Interviewer: A phenylalanine near the start of the target chain sits against lysine, isoleucine and tyrosine side chains of an 84-residue minibinder. The target is an Ig-like domain-containing protein from Pseudogymnoascus.

Target sequence: MLFTPIKVAIAMYAIGTTATVVTCFAKDGHAGAVTGTYTLTGVYQDAPRCESATWSSTSGANSCVWIKGDSAEKKWSTGTTDYPVNIFSDVGYNSKLKEAAC

Starting binder: SNDDPDLDADVRLIPFEKGGKIHQMATVRIFNKTDKTVTVKIIVIGNGDKIIFKEIVDIPPRKAVVRTASAEGTGLSVELYLKQ

Modelled complex:
Amino acid sequence: MLFTPIKVAIAMYAIGTTATVVTCFAKDGHAGAVTGTYTLTGVYQDAPRCESATWSSTSGANSCVWIKGDSAEKKWSTGTTDYPVNIFSDVGYNSKLKEAAC
Amino acid sequence: SNDDPDLDADVRLIPFEKGGKIHQMATVRIFNKTDKTVTVKIIVIGNGDKIIFKEIVDIPPRKAVVRTASAEGTGLSVELYLKQ
Repeated sequence: MLFTPIKVAIAMYAIGTTATVVTCFAKDGHAGAVTGTYTLTGVYQDAPRCESATWSSTSGANSCVWIKGDSAEKKWSTGTTDYPVNIFSDVGYNSKLKEAAC
Repeated sequence: SNDDPDLDADVRLIPFEKGGKIHQMATVRIFNKTDKTVTVKIIVIGNGDKIIFKEIVDIPPRKAVVRTASAEGTGLSVELYLKQ
């Protein structure tokens, strides 16, 4: 099995840059198939089939992952590592994700 | 950015404070520009040339994957490899 290097430019960022990457799972409790990985922006993006989620973040406690579904809009600090409850029960279906101030 | 005809790769190193210390997070986004599944190896290397993240991942046609790895300190590097 042969692997060849990919030349890639690495972008170096300043301290204070926010970056949050959310992993969505098909089932509650971070179980089942990964249904998507999302680099968050300040604008809602579709995250279908996201029943539970975890994230990695460089943001502080005053930044939040915002989630909006058919029933509600909720937020959780990027100082934590996951959405702690079942997303479908909490906000409904057709969820969308963004990062914004809490 | 990269010059590979089959893939678009975006690699970022982002410093942050945690517990009063400087950390870095590497983010790697790879988009498969082709109509075939491609396999890539992602390696993130920290202080002392220690591998802190390694994954071989299949990327479906016209899809992207995103991976992250973090460690205390500075000087993270990222290596990407395409399976032949």

How do they meet?

Designer: Every structure and outcome here is computed, and none has been confirmed by experiment. Binder strand 1 pairs with the backbone of target Ala11 and Tyr13, and strand 6 with target Thr4 and Ile6, beside that phenylalanine, Phe3.

Interviewer: Is Ala9Met/Tyr81His worth making in the binder?

Designer: Probably not; binding is predicted to fall sharply. In strand 1, Ala9 only grazes target Val8, while Tyr81 in strand 6 lies against target Phe3, Thr4 and Pro5. The variant has no reliable placement, so neither replacement can be singled out.

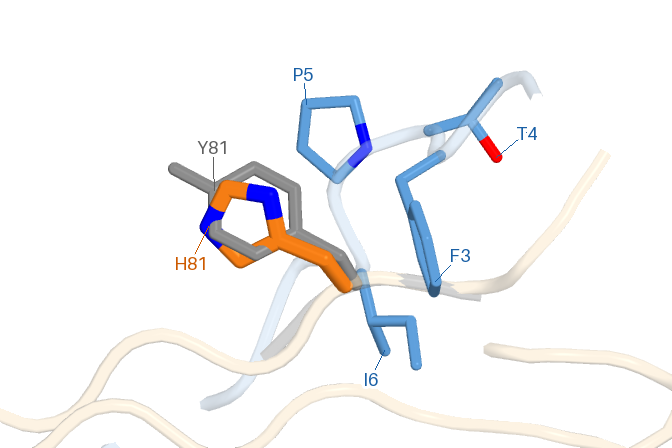
Tyr81His overlaid on the earlier pose near target Phe3 and Pro5, with the old side chain gray, the new orange and target residues blue. In every panel, a dashed line is a polar contact in that particular model; the description keeps to bonds found in a majority of the models.

Interviewer: If I introduce Pro15Tyr/Phe16Trp, does binding go down?

Designer: Yes, predicted binding drops steeply, leaving the pose uncertain. These strand 1 residues originally meet target Tyr13 through Ile15 and Thr58, respectively, where larger rings may not fit.

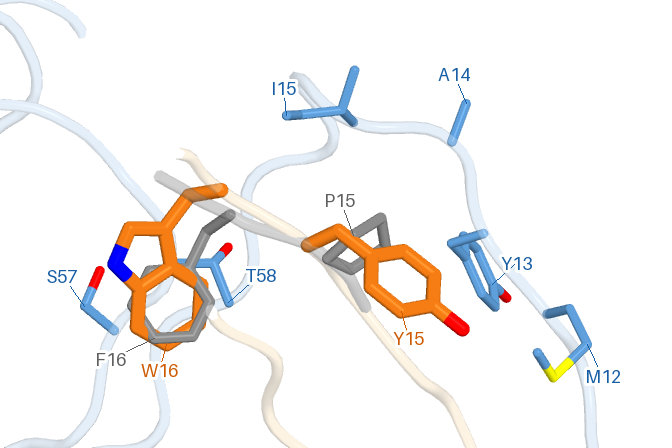
Pro15Tyr/Phe16Trp overlaid on the earlier pose near target Tyr13, Ile15 and Thr58.

Interviewer: Does Pro15Lys/Phe16Met/Glu17Asp/Val65Thr bind more tightly or more loosely?

Designer: Far more loosely, by prediction, with no dependable pose. Flexible chains replace the rings beside target Tyr13 and Thr58, perhaps spoiling their fit. Glu17, against target Ile15, also shortens, and Val65, skimming target Thr37, turns polar.

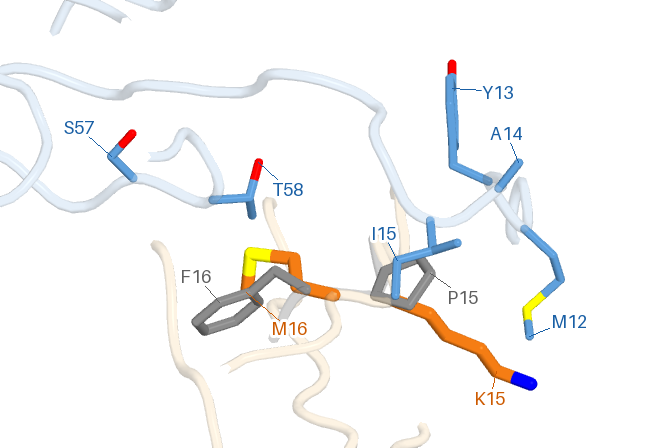
Pro15Lys/Phe16Met overlaid on the earlier pose near target Tyr13 and Thr58.

Interviewer: Is binding better after Asn2Thr/Gly46Tyr?

Designer: Better, yes, in the prediction, and both carry forward. Loop residue 2 rests on target Val8 before and after, while residue 46 in strand 3 makes no lasting target contact either way. The contacts don't explain the gain.

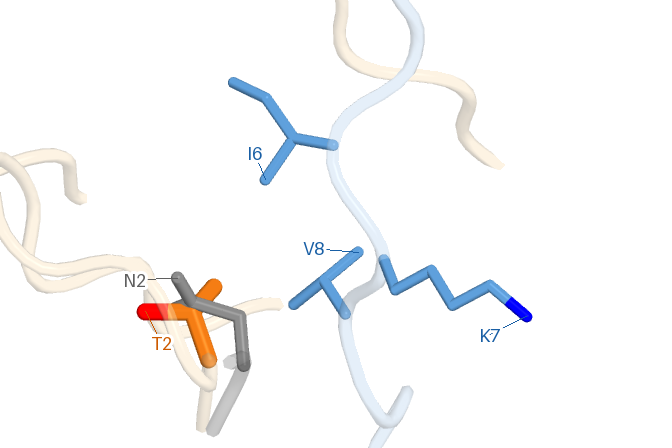
Asn2Thr beside target Ile6, Lys7 and Val8.

Interviewer: What does Ser1Asp/Thr68Val do to affinity?

Designer: It lowers predicted affinity relative to the best design so far. Residue 1 keeps its backbone bond to target Ala9. In strand 5, Val68 still touches target Val21 and Ser56 but lacks the hydroxyl that bonded to Ser56. That may contribute, as may the loss of binder Val66's backbone bond to target Thr37.

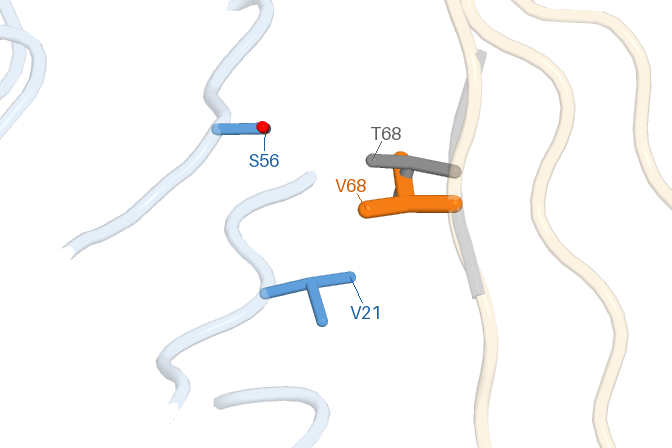
Thr68Val beside target Val21 and Ser56.

Interviewer: Would Ser1Asp/Lys41Leu/Val66Thr/Lys83Glu be worthwhile?

Designer: Probably not; a large loss is predicted. Residue 1 still bonds to target Ala9, residues 41 and 83 stay on target Phe3, and Glu83 adds target Met1. Thr66 keeps target Val21 but loses its packing and backbone bond with Thr37, a possible cause.

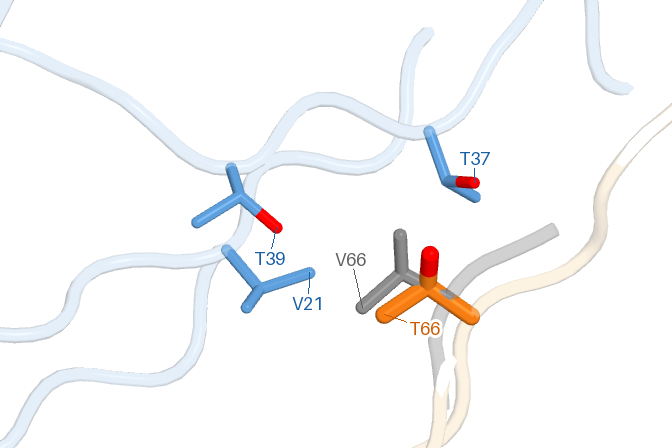
Val66Thr beside target Val21 and Thr37.

Interviewer: Does binding go down with Val11Ala/Ile14His/Thr39Leu/Arg67Ser?

Designer: Yes, modelled binding plunges, and no trustworthy pose emerges. Val11 normally covers target Val8 and Ile10, and Ile14 meets target Tyr13, Thr17 and Thr58, so strand 1 may lose nonpolar packing. Thr39 and Arg67 scarcely reach the target.

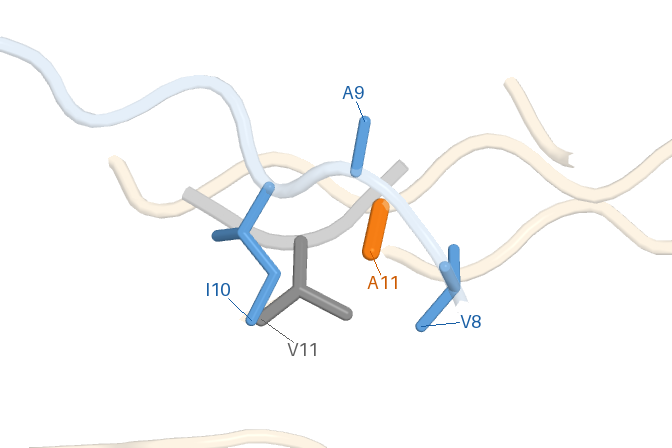
Val11Ala beside target Val8 and Ile10.

Interviewer: Is Thr2Val/Lys83Met tighter or looser than the best design so far?

Designer: Much looser, as computed, with placement unresolved. Thr2 sits on target Val8 and Lys83 on target Phe3. Greasier side chains might seem to suit those partners, so these contacts offer no explanation.

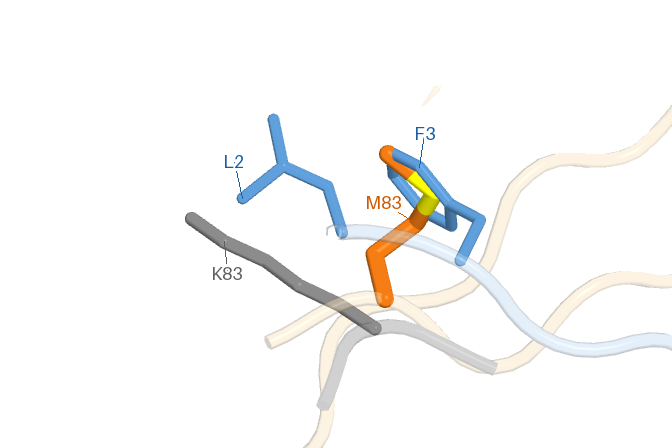
Lys83Met overlaid on the earlier pose near target Leu2 and Phe3.

Interviewer: Does Lys41Leu/Thr68Ser improve binding, or not?

Designer: No, it is predicted to be far worse. Leu41 in strand 3 keeps target Phe3. Ser68 keeps target Val21 but loses its packing and hydrogen bond with Ser56, despite having a hydroxyl. Threonine's methyl may help hold that group in position.

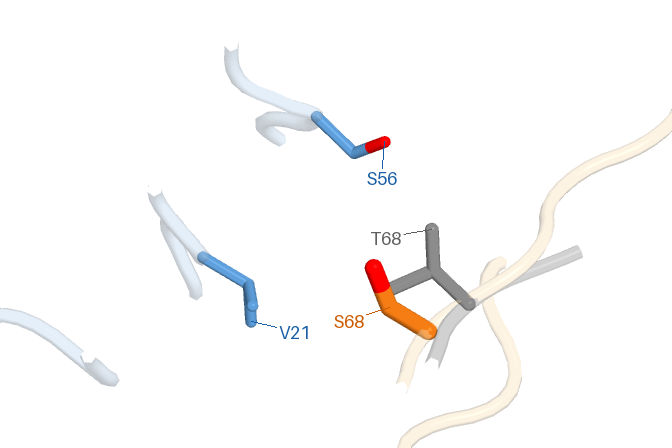
Thr68Ser beside target Val21 and Ser56.

Interviewer: Tell me what Phe16Ser/Val65Leu does to affinity.

Designer: It greatly lowers expected affinity, and the binder finds no convincing position. Serine removes the ring lying on target Thr58, plausibly leaving a gap, though residue 65 also grows beside target Thr37.

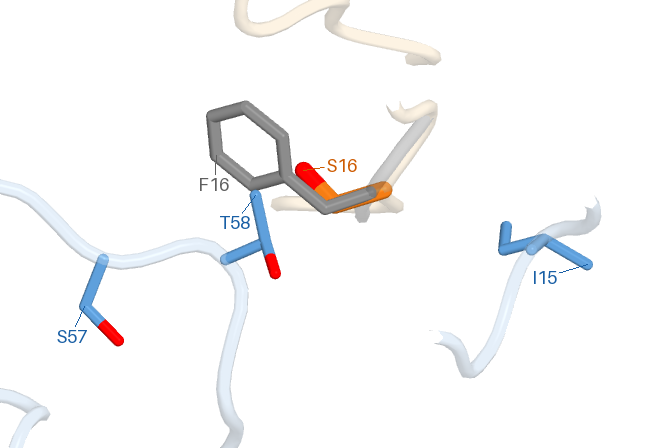
Phe16Ser overlaid on the earlier pose near target Ile15 and Thr58.

Interviewer: Is Leu7Ile/Met25Ser worth it?

Designer: Probably not; predicted binding falls heavily, without a reliable pose. Leu7 only brushes target Ile6, but Met25 extends from strand 2 to target Ala19 and Ser56 through Thr58. Serine is probably too short to span that patch.

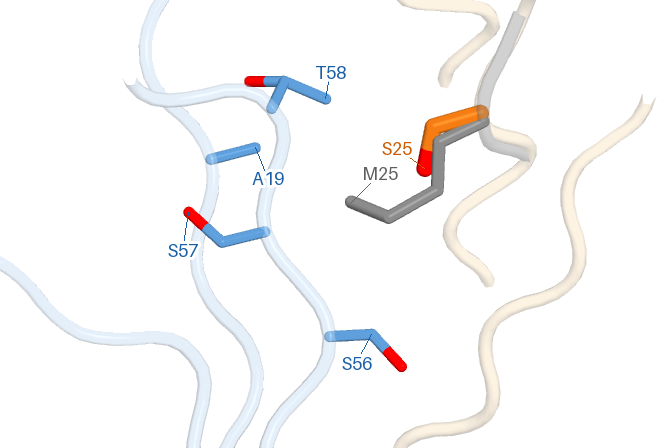
Met25Ser overlaid on the earlier pose near target Ala19, Ser56 and Thr58.

Interviewer: If I introduce Thr2Glu/Val66Thr/Tyr81Phe/Lys83Glu, does binding drop?

Designer: Yes, drastically in the prediction. Acids replace residues touching target Val8 and Phe3, residue 66 turns polar beside target Val21, and the ring over target Pro5 loses its hydroxyl. With the new pose uncertain, the cause stays open.

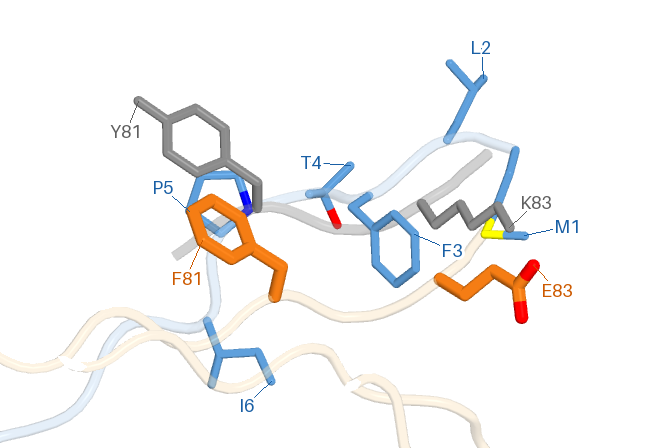
Tyr81Phe/Lys83Glu beside target Met1, Phe3 and Pro5.

Interviewer: Would Phe16Tyr/Lys41Leu hold more tightly or more loosely?

Designer: Far more loosely, as modelled, with no settled placement. The original residues meet target Thr58 and Phe3, respectively. Every variant containing Lys41Leu fares badly, but none separates it from its companions, here an added hydroxyl on ring 16.

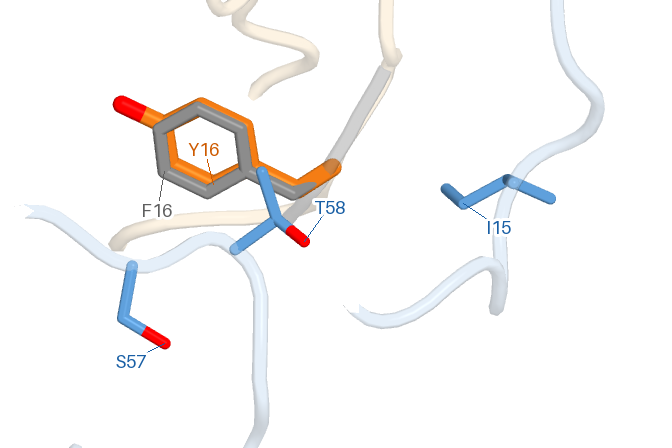
Phe16Tyr overlaid on the earlier pose near target Ile15 and Thr58.

Interviewer: Is binding better after Val11Phe/Tyr81Leu?

Designer: No, predicted binding is worse. Phe11 retains target Val8, Ile10 and the backbone bond to Ala11, and Leu81 retains target Phe3 through Pro5. Binder Thr2 even gains target Ile6, and binder Asp3 bonds to target Lys7, so the contacts leave the decline unexplained.

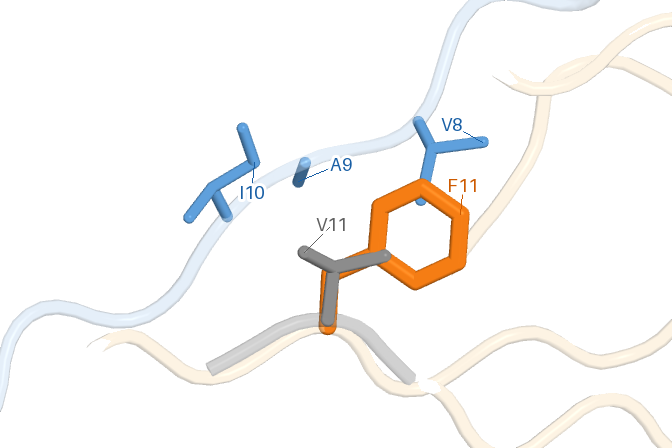
Val11Phe beside target Val8 and Ile10.

Interviewer: What happens to affinity with Leu13Ile/Val66Thr/Thr68Ala/Leu82Gln?

Designer: Computed affinity falls a long way, and the pose becomes doubtful. Residue 13 changes its branching over target Ile10 and Met12, while polar groups arrive beside target Val21 and Ile6. Ala68 cannot supply the hydroxyl for target Ser56. Any of these could contribute.

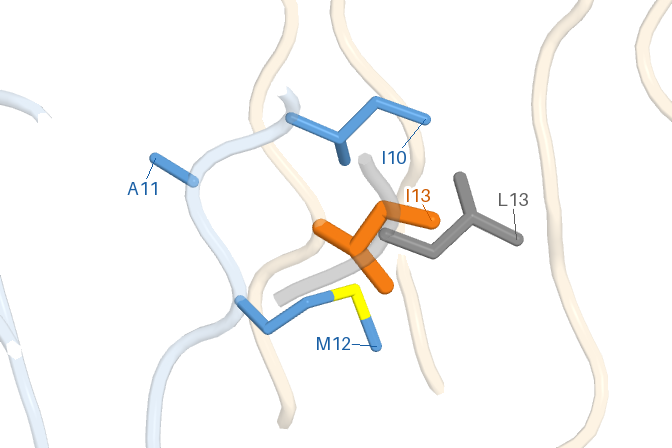
Leu13Ile beside target Ile10 and Met12.

Interviewer: How about Ser1Asp/Thr2Ser/Asp4Ser/Ala9Val? Worth making?

Designer: Probably not; much weaker binding is expected, with no clear pose. Beforehand, Ser1 bonds to target Ala9, Thr2 leans on target Val8, and binder Asp4 and Ala9 make little or no contact. Losing Thr2's methyl might matter, but it isn't isolated.

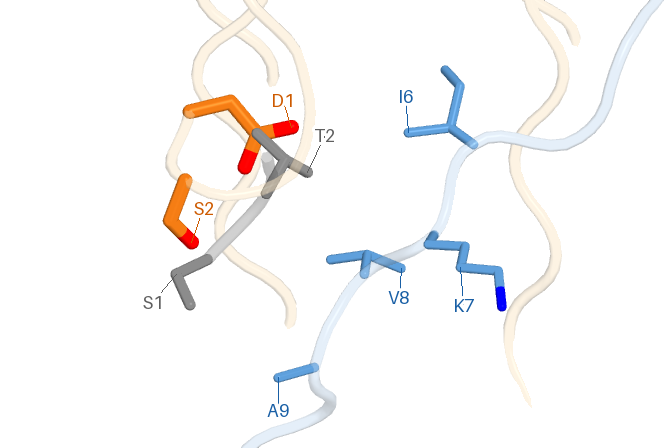
Ser1Asp/Thr2Ser overlaid on the earlier pose near target Val8 and Ala9.

Interviewer: Does Leu13Met/Phe16Tyr/Met25Gln/Val66Leu send binding down?

Designer: Yes, far down, by prediction. Met13 preserves leucine's contacts, but Tyr16 leaves target Thr58, Gln25 leaves the patch around target Ser56, and Leu66 trades target Val21 and Thr37 for Thr54 and Tyr83. Binder Ile14 also loses target Tyr13 and Thr17, suggesting that this face shifts to a poorer fit.

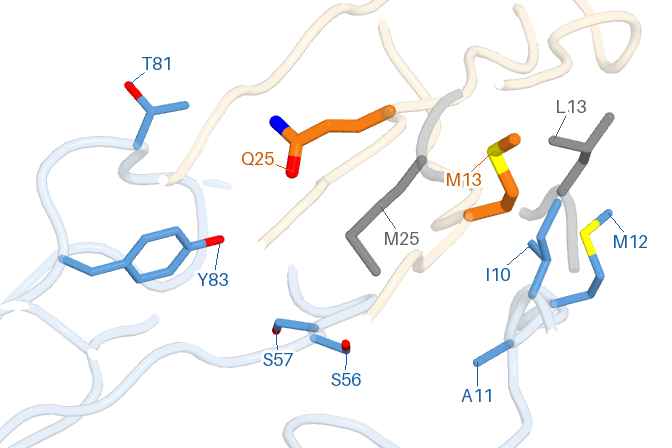
Leu13Met/Met25Gln with target Ile10, Met12, Ser56 and Tyr83.

Interviewer: Does Thr27Ser/Ile51Val/Val65Ser/Leu82His bind more tightly or more loosely?

Designer: More tightly, in the prediction, and all four carry forward. Residues 27 and 65 still just skim target Val21 and Thr37, and residue 51 has no stable contact. His82 keeps leucine's backbone bond to target Thr4 and its packing against Ile6. Elsewhere, binder Ser1 releases target Ala9, Thr2 gains target Ile6, and Asp3 bonds to target Lys7's backbone. That could help, although the same gains accompany the weaker Val11Phe/Tyr81Leu.

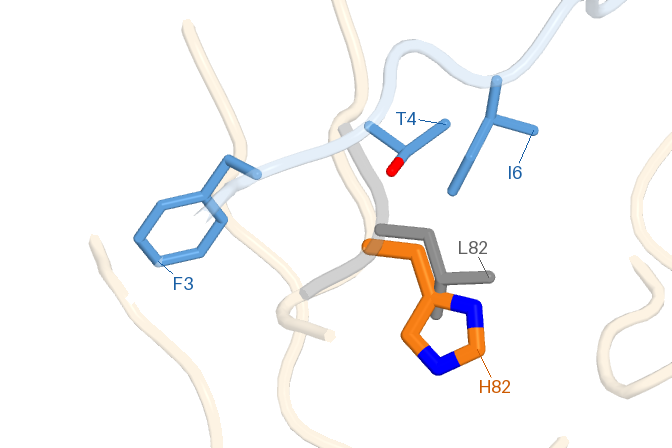
Leu82His beside target Phe3, Thr4 and Ile6.

Interviewer: Is binding better after Leu7Ala/Arg12Met/Ser65Leu/Val78Ala?

Designer: No, it is predicted to be much worse, with no credible placement. Arg12 lies against target Tyr13, whose ring may prefer arginine's flat, charged end. The other positions only graze target Ile6, Thr37 and Ile10, but could affect the binder's fold.

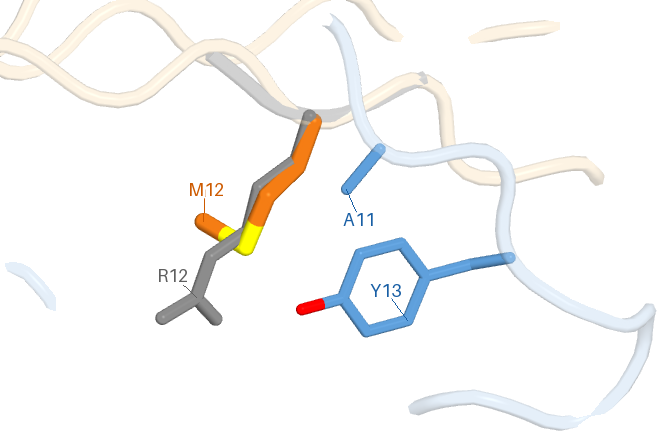
Arg12Met overlaid on the earlier pose near target Ala11 and Tyr13.

Interviewer: Which design comes out best overall?

Designer: The one combining Asn2Thr/Gly46Tyr with Thr27Ser/Ile51Val/Val65Ser/Leu82His. It is predicted to bind far better than the start, with a confidently modelled interface.

Its sequence: STDDPDLDADVRLIPFEKGGKIHQMASVRIFNKTDKTVTVKIIVIYNGDKVIFKEIVDIPPRKASVRTASAEGTGLSVELYHKQ

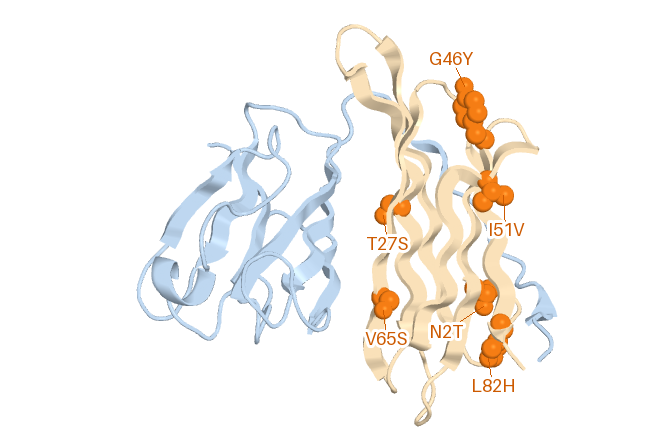
The whole final complex, target pale blue and binder pale orange, with side chains that differ from the start as orange spheres.

Interviewer: What does this target want from a binder?

Designer: The predictions favor backbone pairing supported by close side-chain packing. In strand 1, that means nonpolar Val11 and Leu13 against target Val8, Ile10 and Met12, with Arg12, Ile14, Pro15 and Phe16 around target Tyr13 and Thr58. Binder residues 80, 82 and 84 pair with target Ile6, Thr4 and Leu2, and position 82 accepts histidine. Aromatic Tyr81, nonpolar Ile56 and the long chains of Lys41 and Lys83 surround target Phe3, while Thr2 and Asp3 hold target Ile6 through Val8.

They also favor a long Met25 across target Ser56 through Thr58, a compact nonpolar Val66 on target Val21, and Thr68 offering both packing and a hydroxyl to target Ser56. They discourage shortening those side chains, altering the rings at 15, 16 and 81, or assuming that a greasier neighbor suits target Phe3. Since every variant combines replacements, each single-position preference remains an inference.